Side-chain variants of a nanobody against a DUF59 protein

The target is a DUF59-containing protein from Aquificota, or possibly one domain of it: MGKLISEVEILKLLKEVYDPEIPLDIVNLGLVRRIIIDDGKIEIVLTLTTPNCPLEDLITRSIINKLSKRLDGMTEVSIRFDFSKPWNTKMISEEGKEKLRSLGWKV

The starting binder is a nanobody (VHH), numbered sequentially along its chain: QLQLVESGGGLVQAGGSMRLSCAASGTSFIIDMGWHRQAPGKQRELVAKIAFGSIELDDSVKGRFTISRDNTKNTVYLQMNSLKVEDTAVYYCAALALNGGYKFYWGQGTQVTVSS

The two are predicted to dock like this:
């Protein structure tokens, strides 16, 4: 008996996925554009601070590793990168800014 | 779309061997393929993964399990030797493909039961 994962549960897992250059998870860094759950399929739409194909692969594999441990009954997970609106530091959450300041970053 | 069909599971005595197969059809560009397993009461875990030029095996199966891939058939194999009761699980084929984004697919699973 499997239950479909919720958007809240997906966001919680995504908070465990870190940017390799900025010491902050991808949720607080403002990289998550959308999460769409429809009929056993999940689509996660992401951006990056700068478009970077090797980084897309790295982040995708990290997300898949986390999700695969928590998903029963799913048929598809899709991860797409959308760079149509460039990232900027205003997209960092207030929690994210506090975490970065505690590490000595000027935000 | 990508479809994954597992075969080869069943009942085997401890110390025995079994080979699982997973054939992929549909999407033309597969980045990697592998096997996950889920034992009763446990979370699904990666067992083995094969990509271009690399193989990843969980520590619990190193020396006992081997993963291989036939690129001409888009088929991945898991050779399981020296099986233990602890290897009892549903084994799921999985694949990561590139088709308008990164898409991760799962098979329906095949039961492997190791009896003492």
């Amino acid at each position: 008996m499997g239950k479909l994962i919720s958007e809240v549960e997906i966001l919680k897992l995504l908070k465990e996925v870190y940017d390799p250059e900025i010491p902050l998870d991808i949720v607080n860094l403002g990289l998550v554009r959308r999460i769409i759950i429809d009929d056993g399929k999940i689509e996660i739409v992401l951006t990056l601070t700068t478009p970077n194909c090797p980084l897309e692969d790295l982040i995708t594999r990290s997300i898949i590793n986390k999700l695969s441990k928590r998903l029963d009954g799913m048929t598809e997970v899709s991860i797409r990168f959308d760079f149509s609106k460039p990232w900027n530091t205003k997209m960092i959450s207030e929690e994210g800014k506090e975490k970065l300041r505690s590490l000595g970053w000027k935000v | 779309q990508l479809q994954l069909v597992e075969s080869g599971g069943g009942l085997v005595q401890a110390g025995g061997s079994m080979r699982l197969s997973c054939a992929a059809s549909g999407t033309s560009f597969i980045i990697d393929m592998g096997w996950h397993r889920q034992a009763p009461g446990k979370q699904r875990e990666l067992v083995a993964k094969i990509a271009f030029g690399s193989i990843e095996l969980d520590d619990s199966v190193k020396g006992r399990f081997t993963i291989s891939r036939d690129n001409t058939k888009n088929t991945v194999y898991l050779q399981m030797n020296s099986l233990k009761v602890e290897d009892t699980a549903v084994y799921y084929c999985a694949a990561l493909a590139l088709n308008g984004g990164y898409k991760f697919y799962w098979g329906q699973g095949t039961q492997v039961t190791v009896s003492s």

The target site comprises a helical face from Cys53 to Arg70, the loop that follows, and a strand from Glu76 to Phe81. The binder's CDR3 lies along this strand, with Tyr102 and Phe104 forming backbone hydrogen bonds to target Ile79 and Val77. Binder Asp32 and Arg44 form salt bridges with target Arg61 and Asp72, respectively, while binder Lys49 sits near the like charge of Arg61.

All structures and binding effects described here are computed, not measured. Each variant is made from and compared with the reference, the best design up to that point.

Glutamate in place of Leu96, in CDR3, is predicted to be deleterious. The leucine rests against target Arg61. An acid might seem a good partner for arginine, but the variant has no reliably modelled binding mode, perhaps because a charge is costly to bury here.

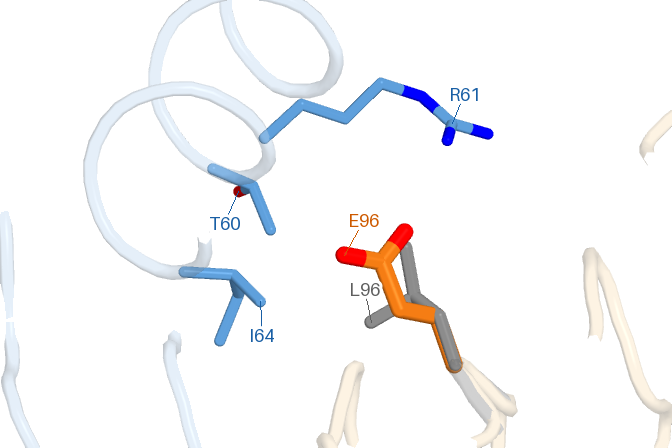
Glutamate (orange) in place of Leu96 (gray), overlaid on the reference pose, with target Thr60, Arg61 and Ile64 (blue). Dashes in these pictures mark polar contacts in a single prediction; only those that persist from model to model count as bonds in the text.

Histidine in place of Lys103, in CDR3, is superior by the score and enters the reference. The lysine only lies against target Ser78, whereas the histidine hydrogen-bonds to both Ser78 and Glu76. Its compact ring, able to donate and accept hydrogen bonds, appears to suit this polar face of the strand.

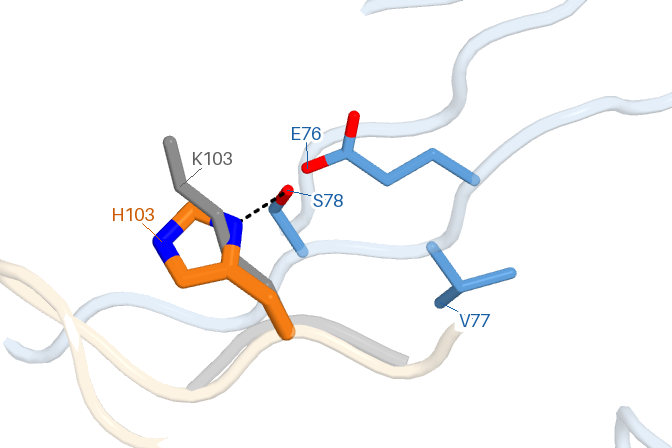
Histidine in place of Lys103, with target Glu76, Val77 and Ser78.

Tryptophan in place of both Tyr102 and Phe104 is far inferior by the score. In the reference, the tyrosine fits among target Glu56, Asp57, Thr60 and Phe81, and the phenylalanine meets Ile64 and Leu71. The variant cannot be placed with confidence. The larger rings may crowd the space between helix and strand, though neither can be blamed individually.

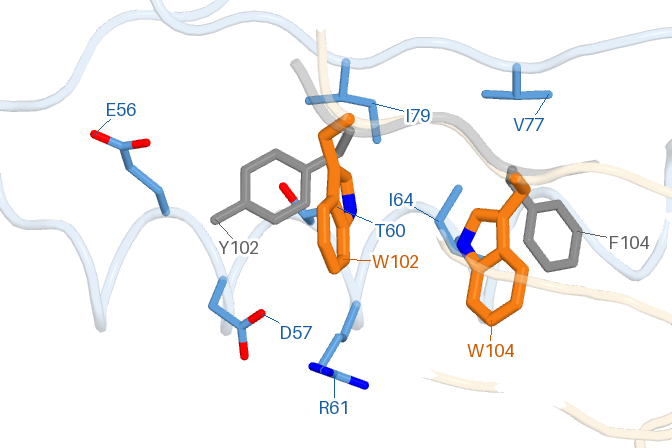
Tryptophans in place of Tyr102 and Phe104, overlaid on the reference pose, with target Asp57, Thr60, Ile64 and Val77.

Leucine in place of Phe104 is predicted to be roughly neutral, and the reference keeps phenylalanine. Leucine preserves the contact with target Ile64 and the backbone bond to Val77, and packs against Val77 instead of Leu71. Binder Trp106 changes partners, Arg44 gains a bond to the backbone of target Gly73, and His103 loses its bond to target Glu76. A smaller hydrophobic side chain thus seems adequate here.

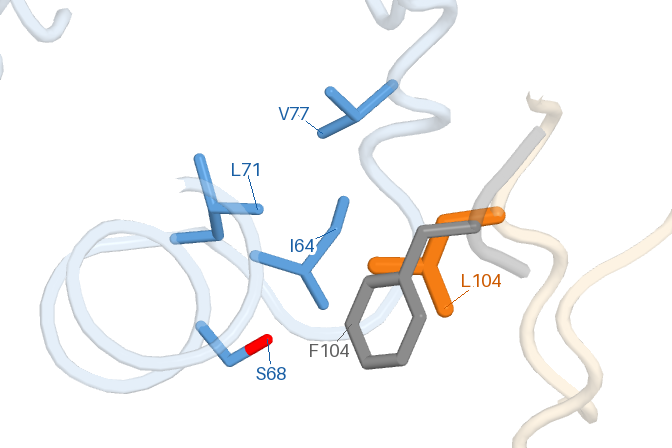
Leucine in place of Phe104, with target Ile64, Ser68, Leu71 and Val77.

With histidine in place of Tyr102, the design is far inferior by the score. No dependable complex emerges. The smaller, more polar ring probably cannot reproduce the tyrosine's packing between the target helix and Phe81.

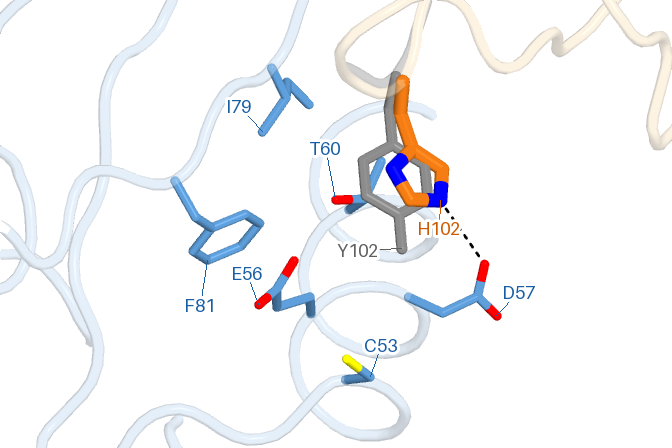
Histidine in place of Tyr102, with target Glu56, Asp57, Thr60 and Phe81.

Methionine in place of His103 is predicted to be strongly deleterious. The binder's position becomes uncertain, plausibly because a largely nonpolar side chain cannot replace the hydrogen bonds to target Glu76 and Ser78.

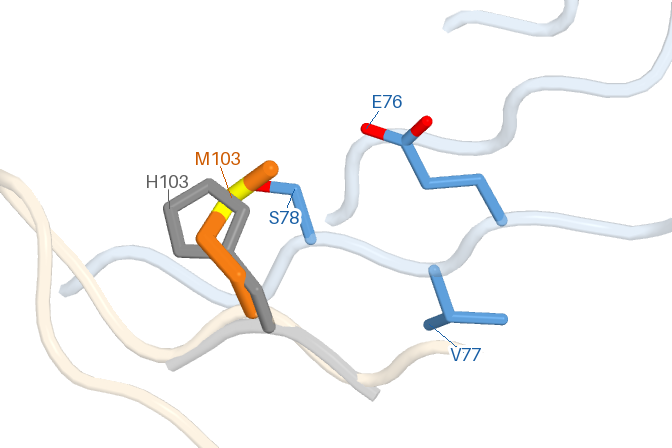
Methionine in place of His103, with target Glu76, Val77 and Ser78.

Asparagine in place of Asp32, in CDR1, gives a variant much inferior by the score. The amide is close to aspartate in size but lacks the charge for a salt bridge with target Arg61, and the modelled complex is unreliable. This suggests that the negative charge itself matters.

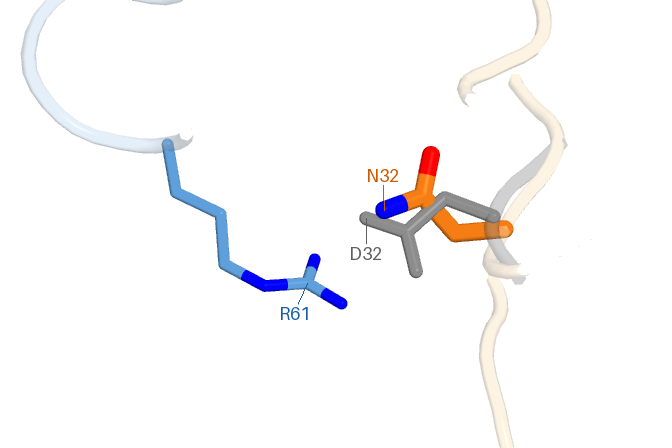
Asparagine in place of Asp32, overlaid on the reference pose, with target Arg61.

Isoleucine in place of Leu96, together with phenylalanine in place of His103, is predicted to be deleterious. Leu96 only grazes target Thr60 and Arg61 in the reference, while phenylalanine lacks the polar atoms with which His103 bonds to the strand. That loss is a plausible cause, but the variant has no well-defined pose and the two effects cannot be separated.

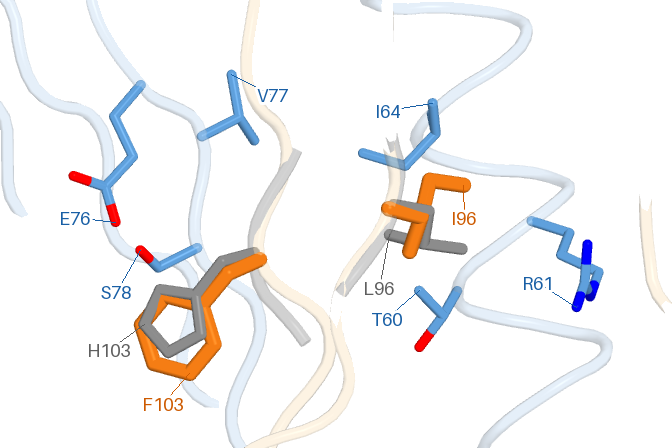
Isoleucine in place of Leu96 and phenylalanine in place of His103, overlaid on the reference pose, with target Thr60, Arg61, Glu76 and Ser78.

A variant with arginine in place of Tyr102 and leucine in place of His103 is far inferior by the score. It gives up both the aromatic ring against the helix and the polar ring against the strand, and no trustworthy arrangement is found. Either mutation, or both, could be responsible.

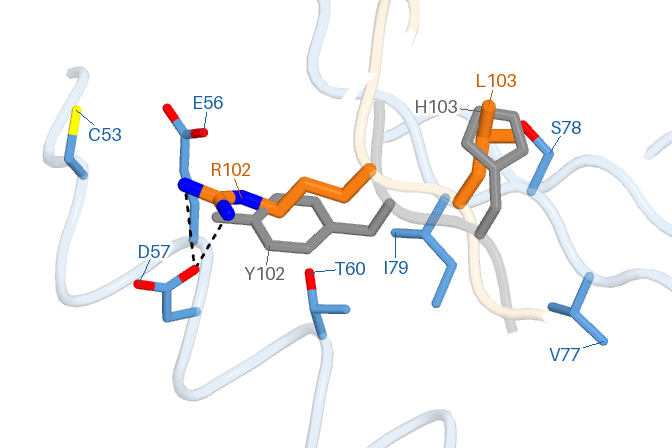
Arginine in place of Tyr102 and leucine in place of His103, with target Glu56, Asp57, Thr60 and Ser78.

For asparagine in place of Tyr102, the prediction is strongly deleterious. The binding mode is unresolved, and a short amide is probably too small to span the target surface from Glu56 to Phe81 as tyrosine does.

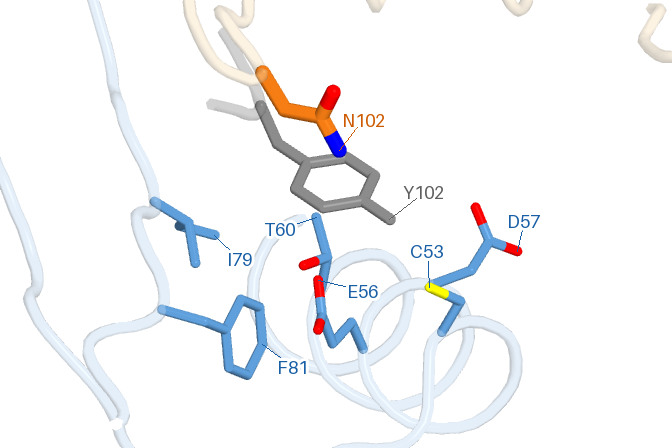
Asparagine in place of Tyr102, overlaid on the reference pose, with target Glu56, Asp57, Thr60 and Phe81.

A variant with serine in place of Phe29 and leucine in place of Ile31, both in CDR1, is far superior by the score and becomes the reference. Position 29 has no persistent target contact before or after. Ile31 brushes target Asp57 and Arg61, and the leucine only Arg61. These slight contacts do not explain the gain. Binder Tyr102 does acquire a hydrogen bond to target Asp57, so the pair may act indirectly on how the loops sit.

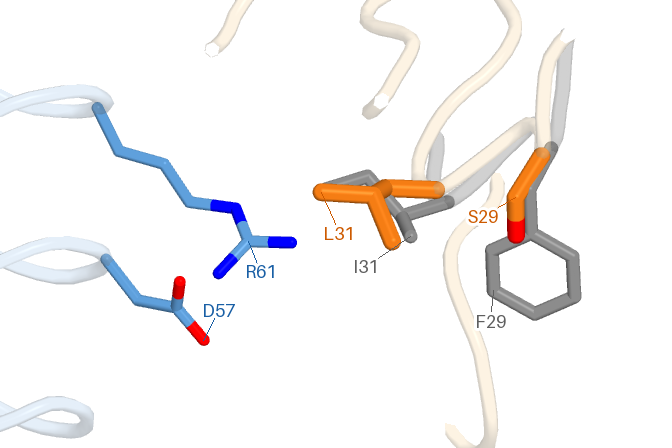
Serine in place of Phe29 and leucine in place of Ile31, with target Asp57 and Arg61.

Lysine in place of Tyr102 is predicted to be strongly deleterious. It forms a salt bridge with target Asp57 and retains the Thr60 contact and the backbone bond to Ile79. However, packing against Glu56 and Phe81 disappears, as does that of binder Leu96 against Thr60. A charge pair apparently cannot make up for the broad aromatic surface.

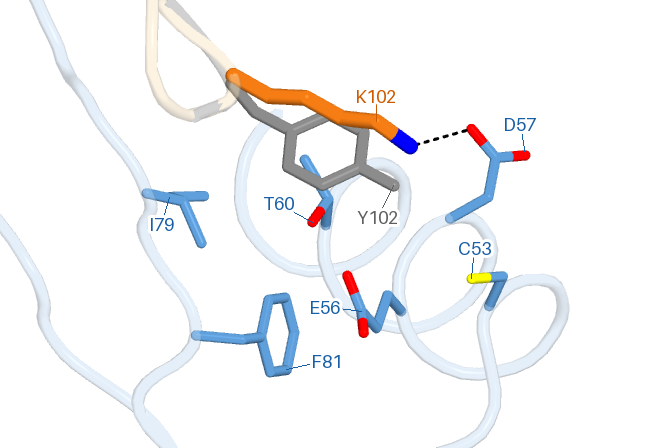
Lysine in place of Tyr102, with target Glu56, Asp57, Thr60, Ile79 and Phe81.

With serine in place of Phe52, in CDR2, the design is superior by the score, and the mutation is carried forward. Neither residue steadily touches the target, although binder Tyr102 gains packing against target Ile79. The effect is presumably indirect, and the contacts leave its cause open.

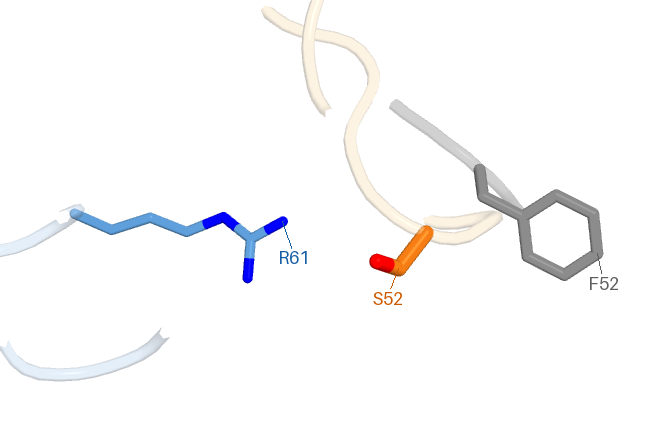
Serine in place of Phe52, with target Arg61.

Glutamate in place of Asp32 is inferior by the score. The salt bridge with target Arg61 persists, binder Leu96 gains contact with that arginine, and binder Lys49 is no longer close to it. These seemingly favorable changes do not account for the result. The longer, more flexible acid may simply fit less well.

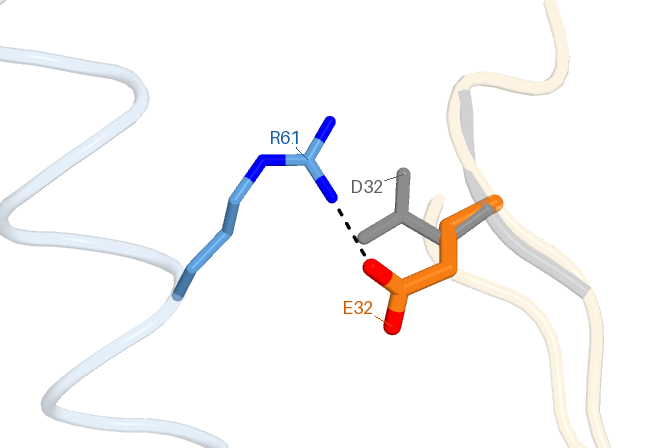
Glutamate in place of Asp32, with target Arg61.

Glutamine in place of Gly101, in CDR3, combined with histidine in place of Tyr102, is predicted to be deleterious. Where glycine scarcely reaches target Ile79, glutamine hydrogen-bonds to Ser78 and lies against Arg80. The histidine still bonds to target Asp57 and the Ile79 backbone, but loses the tyrosine's packing against Asp57, Ile79 and Phe81. The result agrees with that for histidine alone, though the glutamine's share is unknown because the reference has since changed.

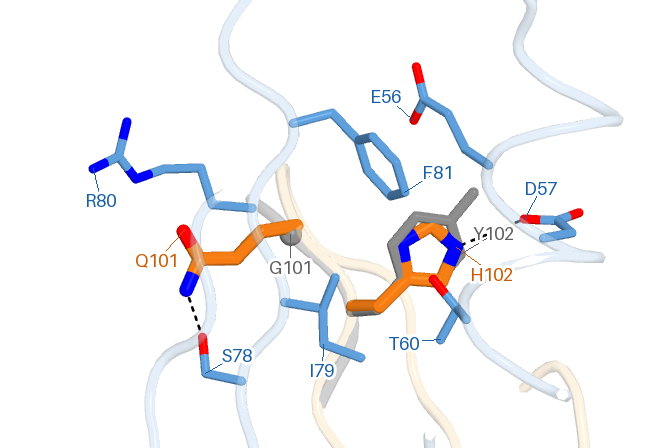
Glutamine in place of Gly101 and histidine in place of Tyr102, with target Asp57, Ser78, Ile79, Arg80 and Phe81.

Phenylalanine in place of Gly101 is inferior by the score. The ring meets target Arg80, but binder Gln43, Phe104 and Trp106 lose contacts with target Lys69, Leu71 and Thr75, respectively. Glycine may permit a loop shape that seats the rest of the interface better.

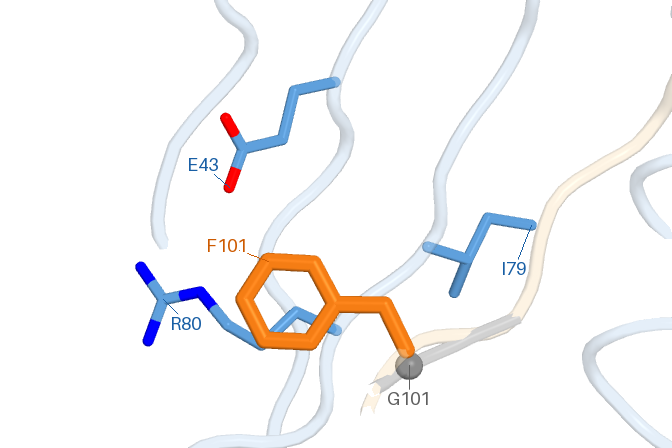
Phenylalanine in place of Gly101, with target Glu43, Ile79 and Arg80.

The best design overall carries Ser29, Leu31, Ser52 and His103, and is far superior to the start by the score, with a confidently predicted interface: QLQLVESGGGLVQAGGSMRLSCAASGTSSILDMGWHRQAPGKQRELVAKIASGSIELDDSVKGRFTISRDNTKNTVYLQMNSLKVEDTAVYYCAALALNGGYHFYWGQGTQVTVSS

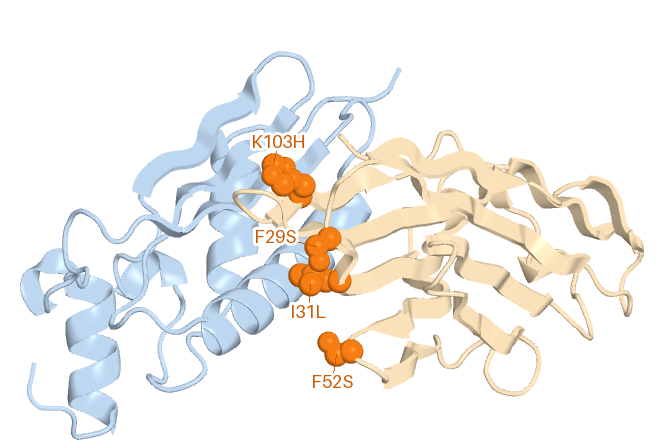
The whole final complex, with the target pale blue, the binder pale orange and the side chains that differ from the start as orange spheres.

Against this target, the predictions favor a CDR3 that pairs its backbone with target Val77 and Ile79. Binder position 102 calls for tyrosine, which packs from the target helix across to Phe81 and hydrogen-bonds to Asp57; every variant replacing it is inferior by the score. Position 103 favors histidine as a polar partner for target Glu76 and Ser78, position 104 a hydrophobic phenylalanine or leucine against Ile64, and position 32 aspartate opposite Arg61. The binder's framework completes the interface, with Gln43 against target Lys69, Arg44 paired with Asp72, and Trp106 covering the loop and the start of the strand.

The predictions also favor keeping Gly101 and Leu96, and adopting Ser52 and the Ser29–Leu31 pair despite their scant target contact. They argue against neutralizing or lengthening the acid at 32, and against an acid at 96, bulk at 101 or a nonpolar side chain at 103. In these models, a new salt bridge or hydrogen bond does not repay the loss of the tyrosine's packing.